Biochemist: The target is the peptide maturation system acyl carrier-related protein from Ruminiclostridium cellobioparum: MKNILSRQSVNEKLSNIFINRFGLDLETVANEDFDRHLLGNVFRLAPRDLVYIYMDIEREFGVSIPDEAVTSGALATINGTIDLICSQLYKIEQDAV

The starting antibody Fv, numbered sequentially along its heavy (HC) and light (LC) chains: VH: QVQLQESGPGLVKPSQTLSLTCTVSGGSPSSGFDLQSWIRQPPGKGLEWIGVIANSEYIYYSPSLKSRVSISWDTSKNQFSLKLSSVTPADTAVYYCARLSILYFLGSFAYWGQGTMVTVSS VL: QSALTQPPSVSGTPGQSVTISCAGANNDVGGYDFVSWYQQLPGTAPKLMIYKVSTRPSGIPDRFSGSKSGNTASLTISGLQAEDEADYYCASYEPQSDTVFGTGTKLTVL

Predicted complex (target, then binder):
């Protein structure tokens, strides 16, 4: 599958990013916490950590994160991030015709 | 366009608390990815980062000032403040508020106030 | 912990290229470089000129360029103009603090 990843495969690659950066395996995260703010009191990430996630996503998935996704707060939660990655991978496939 | 403006007394006596406010206008804070910061510059000297605030749970201070500094955010007025206690003449500086842009400018200070001079003198 | 080291001053004549160094901008432990450069004209607030080592914000002339080799970042100003006379500061994210500024460089245009 060239640039099409299932949501599960995206989750697994994103979990590897979180393991490598923060020692956080997303399989250990409760489902309701996937919508919690990454800078909030559950995850307690620092703003610099979001820069690492941003840069790792672009590199590991081969996507470009649009300014609209940043301003809408897509990267504030794990679910928002997964949705963003899935959307960008789909867009790349559509543009490849 | 985001605009920042410092306000507060220009003269503070030694041992008192320096108190400044930064008013943010011309836009709303982003979804928590732009951080409000204080930076100072003593006359004829370089820039010194003081601290940053994102929300009530993320406040980070320069280690050299940590024991004397407090930064707070008033979301209802779109204002954030600096308090620096037990000031000495060494705290005389131009004080800037600035916005640290985490994702647009990848951790750079893209927006600055004009600065306000604070003199600590008896 | 430690400020980034810049030369206290550099000078050049109009049309010349000058380079300002910023030493101690160590490789980030996260594998990315977050060096920025600021121009401060007399009596004004600093202005962002370069971020992420070499990227110019919109409206910054392309005669301002940035680079990094090892732990030293550089700002190069080509085609020097009288209006470039200012103080210049680098800044970096450091593992032990959120932001560290350089010591500053006064650029004089002769």
């Amino acid at each position: 599958m060239k640039n099409i990843l299932s949501r599960q495969s995206v989750n697994e690659k994103l979990s590897n990013i979180f393991i490598n950066r923060f020692g956080l395996d997303l399989e250990t995260v409760a489902n309701e916490d996937f919508d919690r703010h990454l800078l909030g009191n559950v995850f307690r990430l620092a703003p610099r950590d979001l820069v690492y996630i941003y840069m790792d996503i672009e590199r590991e998935f081969g996507v470009s994160i649009p300014d609209e996704a940043v301003t809408s707060g897509a990267l504030a939660t794990i679910n928002g991030t997964i949705d963003l990655i899935c959307s960008q991978l789909y867009k790349i496939e559509q543009d490849a015709v | 366009q985001v605009q920042l403006q410092e306000s507060g007394p220009g003269l503070v006596k030694p041992s008192q608390t320096l108190s400044l406010t930064c008013t943010v206008s011309g836009g709303s804070p982003s979804s928590g990815f732009d951080l409000q910061s204080w930076i100072r510059q003593p006359p004829g000297k370089g820039l010194e980062w003081i601290g940053v605030i994102a929300n009530s749970e993320y406040i980070y201070y320069s280690p050299s000032l940590k024991s004397r500094v407090s930064i707070s955010w008033d979301t209802s007025k779109n204002q954030f403040s600096l308090k620096l206690s037990s000031v000495t003449p060494a705290d005389t500086a131009v004080y800037y508020c600035a916005r640290l842009s985490i994702l647009y400018f990848l951790g750079s200070f893209a927006y600055w106030g004009q600065g306000t001079m604070v003199t600590v003198s008896s | 912990q430690s400020a980034l080291t810049q030369p206290p001053s550099v000078s050049g004549t109009p049309g010349q290229s000058v380079t300002i160094s910023c030493a101690g901008a160590n490789n980030d432990v996260g594998g990315y470089d977050f060096v920025s450069w600021y121009q401060q004209l007399p009596g004004t607030a600093p202005k962002l000129m370069i971020y992420k080592v070499s990227t110019r914000p919109s409206g910054i002339p392309d005669r301002f360029s940035g680079s990094k080799s090892g732990n030293t970042a550089s700002l190069t100003i080509s085609g020097l103009q009288a209006e470039d006379e200012a103080d210049y500061y680098c800044a970096s994210y450091e593992p032990q603090s959120d932001t560290v500024f350089g010591t500053g460089t006064k650029l004089t245009v002769l």

Structural biologist: All structures and binding changes here are computed, not measured.

Biochemist: What do HC L35->F, HC L106->V and LC F34->M do to binding?

Structural biologist: Predicted binding drops. The original side chains rest on target P47, Y54 and V51/Y52, respectively. The mutant cannot be placed reliably, so the cause is unclear, and the starting design remains the baseline.

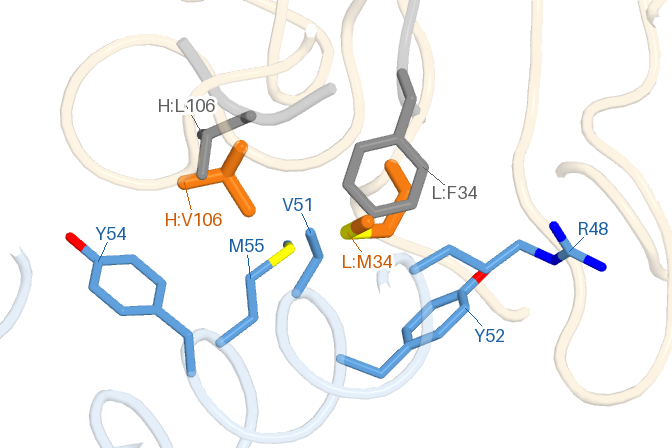
LC F34->M and HC L106->V near target V51, Y52 and Y54, with old side chains gray, new ones orange and target residues blue. In every panel, a dashed line is a polar contact in that particular model; the discussion ignores those that don't recur across predictions.

Biochemist: Would HC F33->T with HC Y104->L tighten or loosen the grip?

Structural biologist: Tighten it, the predictions say, making this the baseline. HC F33 lies against target L50 and A76, which threonine only grazes. HC 104 keeps target D67 and trades T71 for V70. Smaller side chains may seat better against these helices.

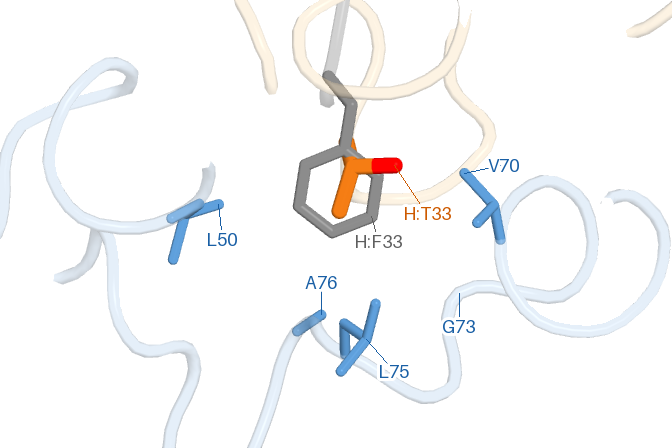
HC F33->T beside target L50, V70, L75 and A76.

Biochemist: How would you classify HC G32->D plus LC F34->R?

Structural biologist: Detrimental to modelled affinity; both are dropped. HC G32's backbone hydrogen-bonds to target H37, and LC F34 contacts target R48, V51 and Y52. No dependable pose emerges, though arginine beside R48 could be repelled.

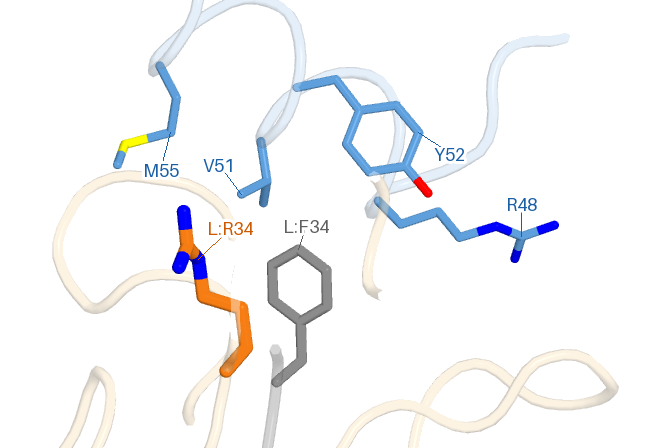
LC F34->R near target R48, V51 and Y52.

Biochemist: Do HC N55->Y, LC F34->V and LC E94->G weaken binding?

Structural biologist: No, predicted binding looks unaffected, and the baseline stays. HC N55's hydrogen bond to target H37 goes, as do LC F34's packing and LC E94's faint touch on target R48. LC K52 reaches target M55, perhaps compensating.

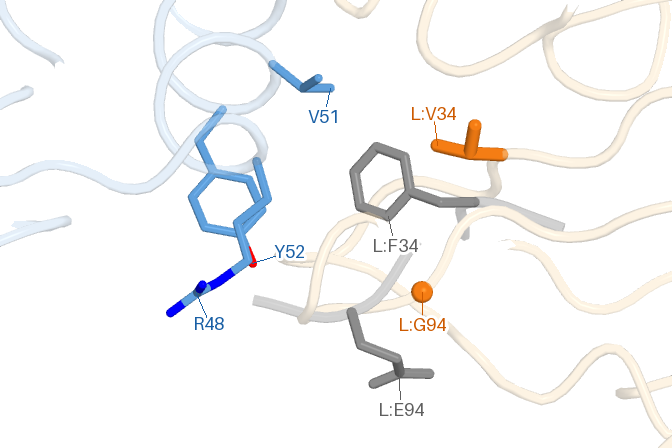
LC F34->V and LC E94->G with target R48, V51 and Y52.

Biochemist: Summarise the consequence of HC E57->S with HC Y58->F.

Structural biologist: Reduced binding is predicted, so neither stays. In CDR-H2, E57 forms a salt bridge with target R36 and hydrogen-bonds to target N41's backbone, while Y58 covers target L39 and P47. Losing the carboxylate or hydroxyl may matter, but the mutant's placement is uncertain.

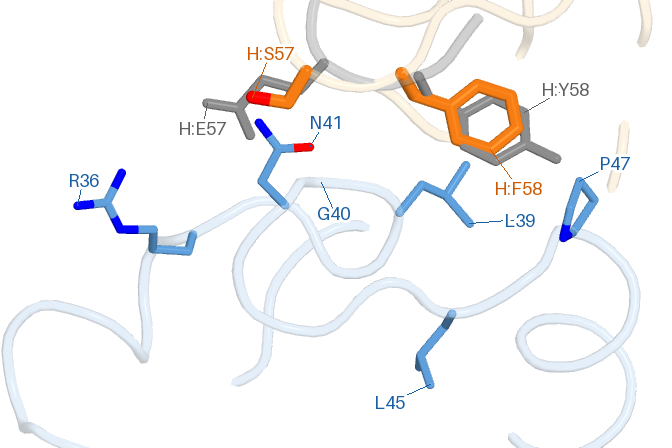
HC E57->S and HC Y58->F near target R36, L39, N41 and P47.

Biochemist: Tighter or looser with HC I102->G, LC G30->Q and LC Y32->D?

Structural biologist: Looser, by prediction; the baseline holds. HC I102 packs against target P47 and L50, LC Y32 against target Y52 and M55, and LC G30 skims target R21 and Y52. Stripping hydrophobic surface plausibly hurts, though there is no trustworthy pose to inspect.

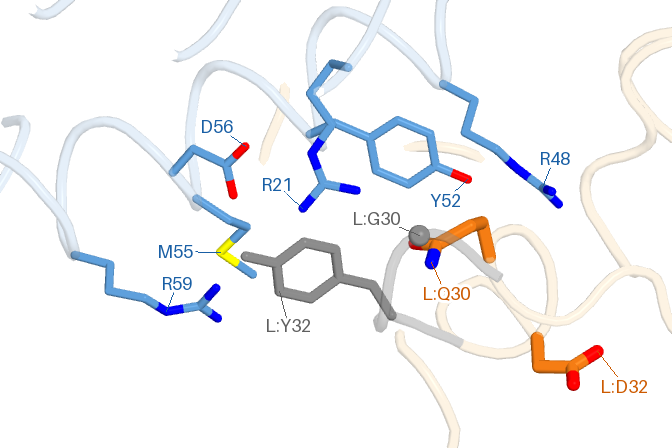
LC Y32->D and LC G30->Q, overlaid on the earlier pose, near target R21, Y52 and M55.

Biochemist: Are LC E94->G and LC S97->G enhancing, neutral or detrimental?

Structural biologist: Enhancing in the model, and both carry forward. The glycines merely brush target R48 and P47, but LC P95 gains a backbone-to-backbone hydrogen bond with R48, suggesting a more flexible CDR-L3 settles better. HC T33 also packs against target A76, and HC N55 bonds to target L39's backbone.

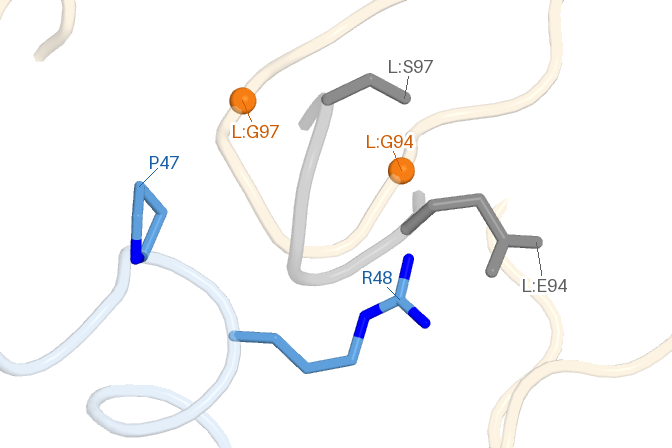
LC E94->G and LC S97->G beside target P47 and R48.

Biochemist: Does HC L103->K with LC F34->H weaken binding?

Structural biologist: Yes, predicted binding falls sharply, and both are discarded. HC L103 nestles among target L50, V51, Y54, V70 and L75. Lysine gains salt bridges with target E58 and D67 but abandons L50, V51 and L75; exposed ion pairs probably cannot repay that lost burial. The LC histidine, which keeps V51 and exchanges R48 for Y52, may contribute too.

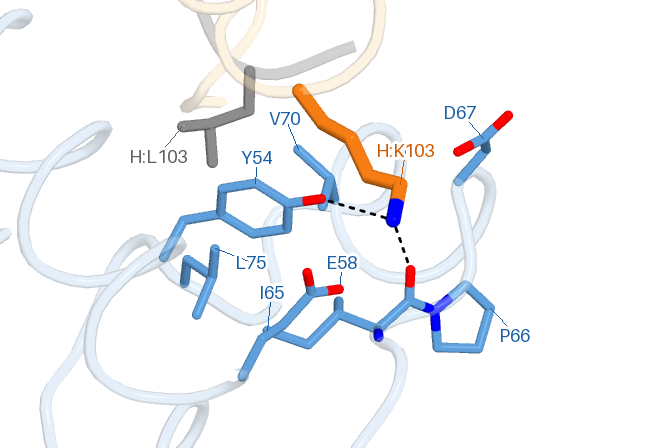
HC L103->K among target Y54, E58, D67, V70 and L75.

Biochemist: What follows from HC I102->V and LC Y32->L?

Structural biologist: Essentially unaltered predicted binding, leaving the baseline in place. The shorter valine keeps target P47 but loses L50, and the leucine lets go of target Y52 and M55. Those lost contacts seem dispensable.

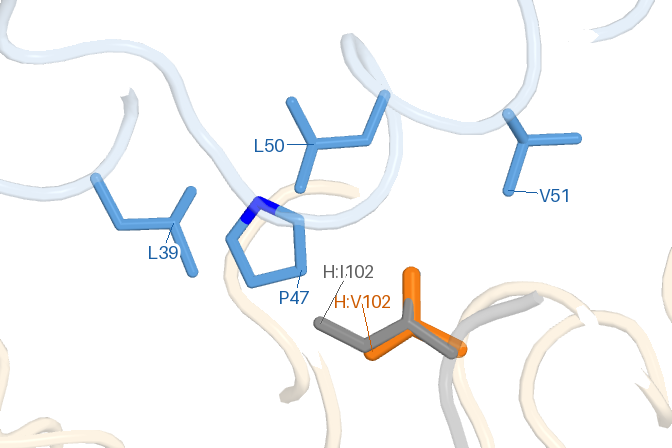
HC I102->V near target P47 and L50.

Biochemist: Would HC L35->G, LC V29->L and LC Y32->F tighten or loosen things?

Structural biologist: Likely neither, according to the model, so none is kept. HC 35 leaves target P47, LC 29 loses its backbone hydrogen bond to target Y52, and LC 32 disengages. New packing, HC Y58 on target A46 and LC Y93 on target R48, may offset this.

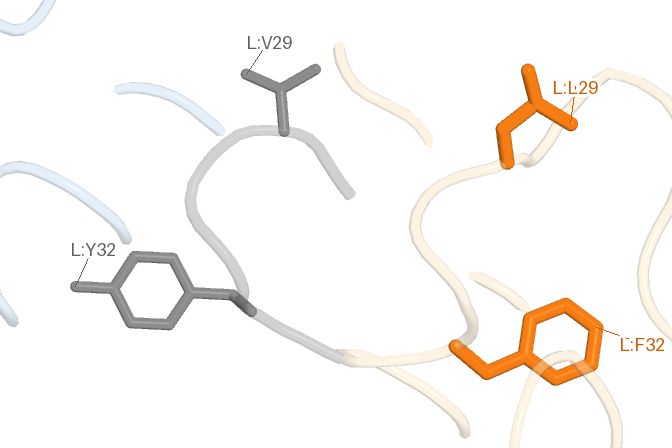
LC Y32->F and LC V29->L, with the old binder overlaid on the new pose and no target residue close enough to draw.

Biochemist: Classify HC L103->Q together with HC L104->I.

Structural biologist: Predicted to be detrimental; the baseline stands. Glutamine hydrogen-bonds to target L50's backbone and keeps much of leucine's packing, but loses V51. Isoleucine retains target D67 and adds V70, while HC E57's salt bridge disappears. As with lysine, I suspect a polar group suits this greasy patch poorly.

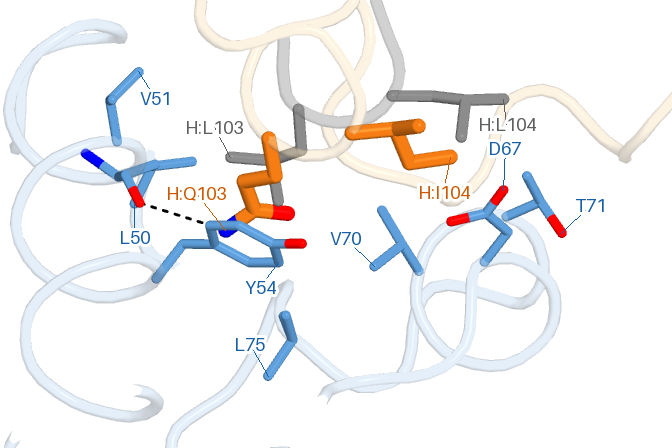
HC L103->Q and HC L104->I against target L50, V51, D67 and V70.

Biochemist: Do HC N55->G, HC S101->N and LC Y32->F weaken binding?

Structural biologist: No, they are predicted to strengthen it, giving a new baseline. HC 55 gives up its bond to target L39 and LC 32 disengages, but HC 101, previously without a stable contact, now meets target T71. HC L104 and a hydrogen bond from HC S31 also engage T71, perhaps outweighing HC E57's lost salt bridge.

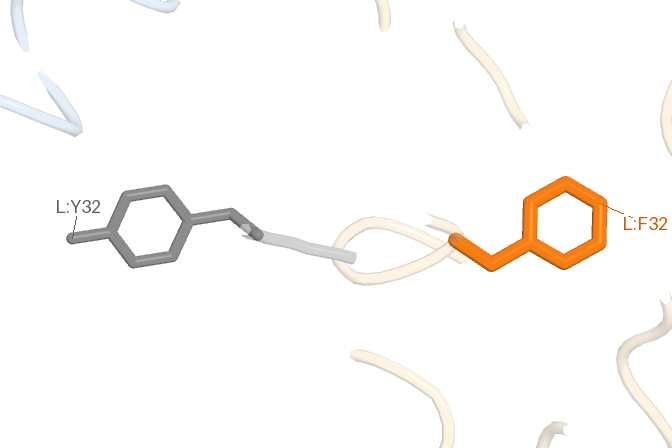
LC Y32->F, with the old binder superposed on the new pose and no target residue near enough to show.

Biochemist: What is the effect of HC L106->F, LC Y93->P and LC Q96->N?

Structural biologist: Enhanced predicted binding, so all carry forward. HC L106 hardly reaches target V51, whereas phenylalanine spreads across V51, Y54 and M55. LC 93 goes from a glancing contact to a backbone hydrogen bond with target R48; LC 96 still just skims target A46 and P47. The ring and the stiffer loop could both help.

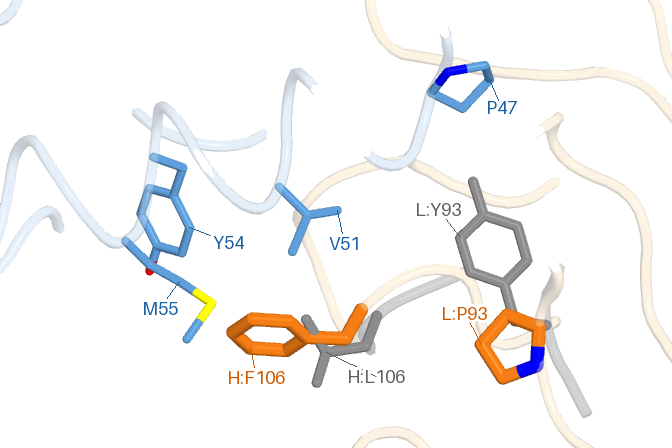
HC L106->F and LC Y93->P with target P47, V51, Y54 and M55.

Biochemist: Would HC L35->T with LC G31->L tighten or loosen the grip?

Structural biologist: Loosen it, in the model, so the baseline is unchanged. HC 35 loses a marginal touch on target P47. The LC leucine presses on target R48, which glycine only grazes, and HC F106 swaps target Y54 for R48. The added bulk may disturb that ring's seating.

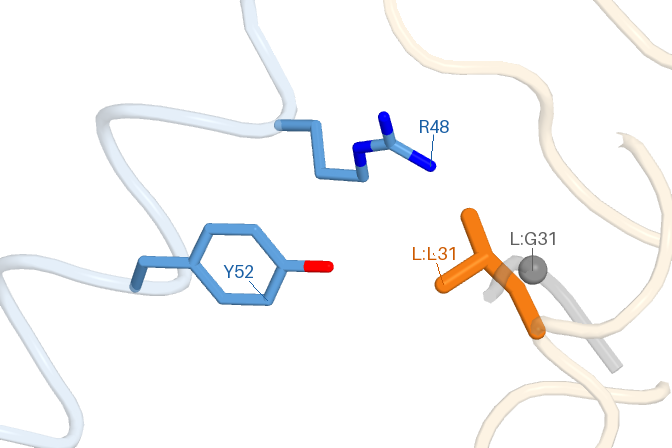
LC G31->L beside target R48 and Y52.

Biochemist: Where do HC G32->W and HC F106->W fall?

Structural biologist: On the detrimental side, by prediction; neither is kept. HC 32 trades its backbone hydrogen bond to target H37 for packing on H37 and L39, while HC 106 retains only target M55. HC S31 and N101 lose target T71, and HC T33 loses A76. The tryptophans may be too bulky.

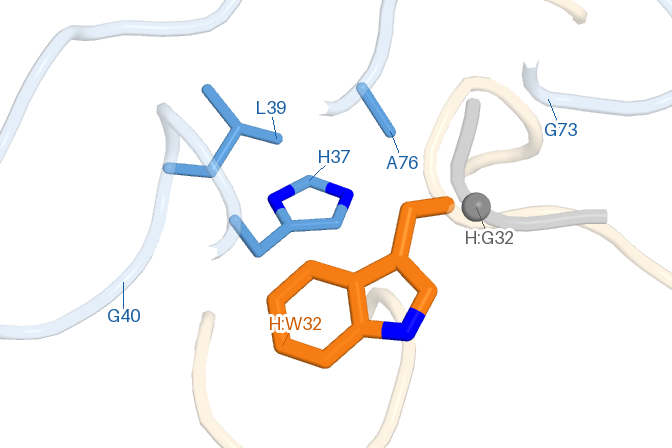
HC G32->W near target H37 and L39.

Biochemist: Which design is best overall, and what does this target want?

Structural biologist: The baseline that introduces HC L106->F, LC Y93->P and LC Q96->N, predicted to bind far better than the start: VH: QVQLQESGPGLVKPSQTLSLTCTVSGGSPSSGTDLQSWIRQPPGKGLEWIGVIAGSEYIYYSPSLKSRVSISWDTSKNQFSLKLSSVTPADTAVYYCARLNILLFFGSFAYWGQGTMVTVSS VL: QSALTQPPSVSGTPGQSVTISCAGANNDVGGFDFVSWYQQLPGTAPKLMIYKVSTRPSGIPDRFSGSKSGNTASLTISGLQAEDEADYYCASPGPNGDTVFGTGTKLTVL

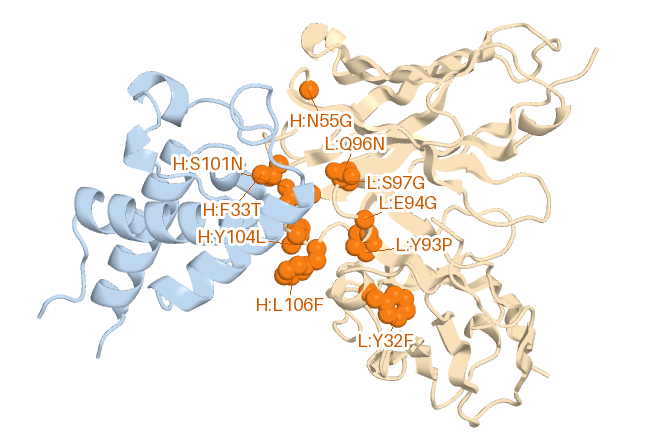
The final complex, target pale blue and binder pale orange, with mutated side chains as orange spheres.

Structural biologist: The predictions favor a hydrophobic CDR-H3 against the target's helices: leucine at HC 103 amid L50, V51, Y54, V70 and L75, aliphatic neighbours at HC 102 and 104, and phenylalanine at HC 106 over V51, Y54 and M55. Around that core, they favor HC Y58 on target L39 and P47, small or polar HC residues at 31–33 and 101 meeting target H37, T71 and A76, and LC P93 and P95 backbones hydrogen-bonding to target R48.

They argue against polar or charged side chains at HC 103, replacing HC G32, and extra bulk at HC 106 or LC 31. Since the mutations come in groups, each single-position preference remains an inference.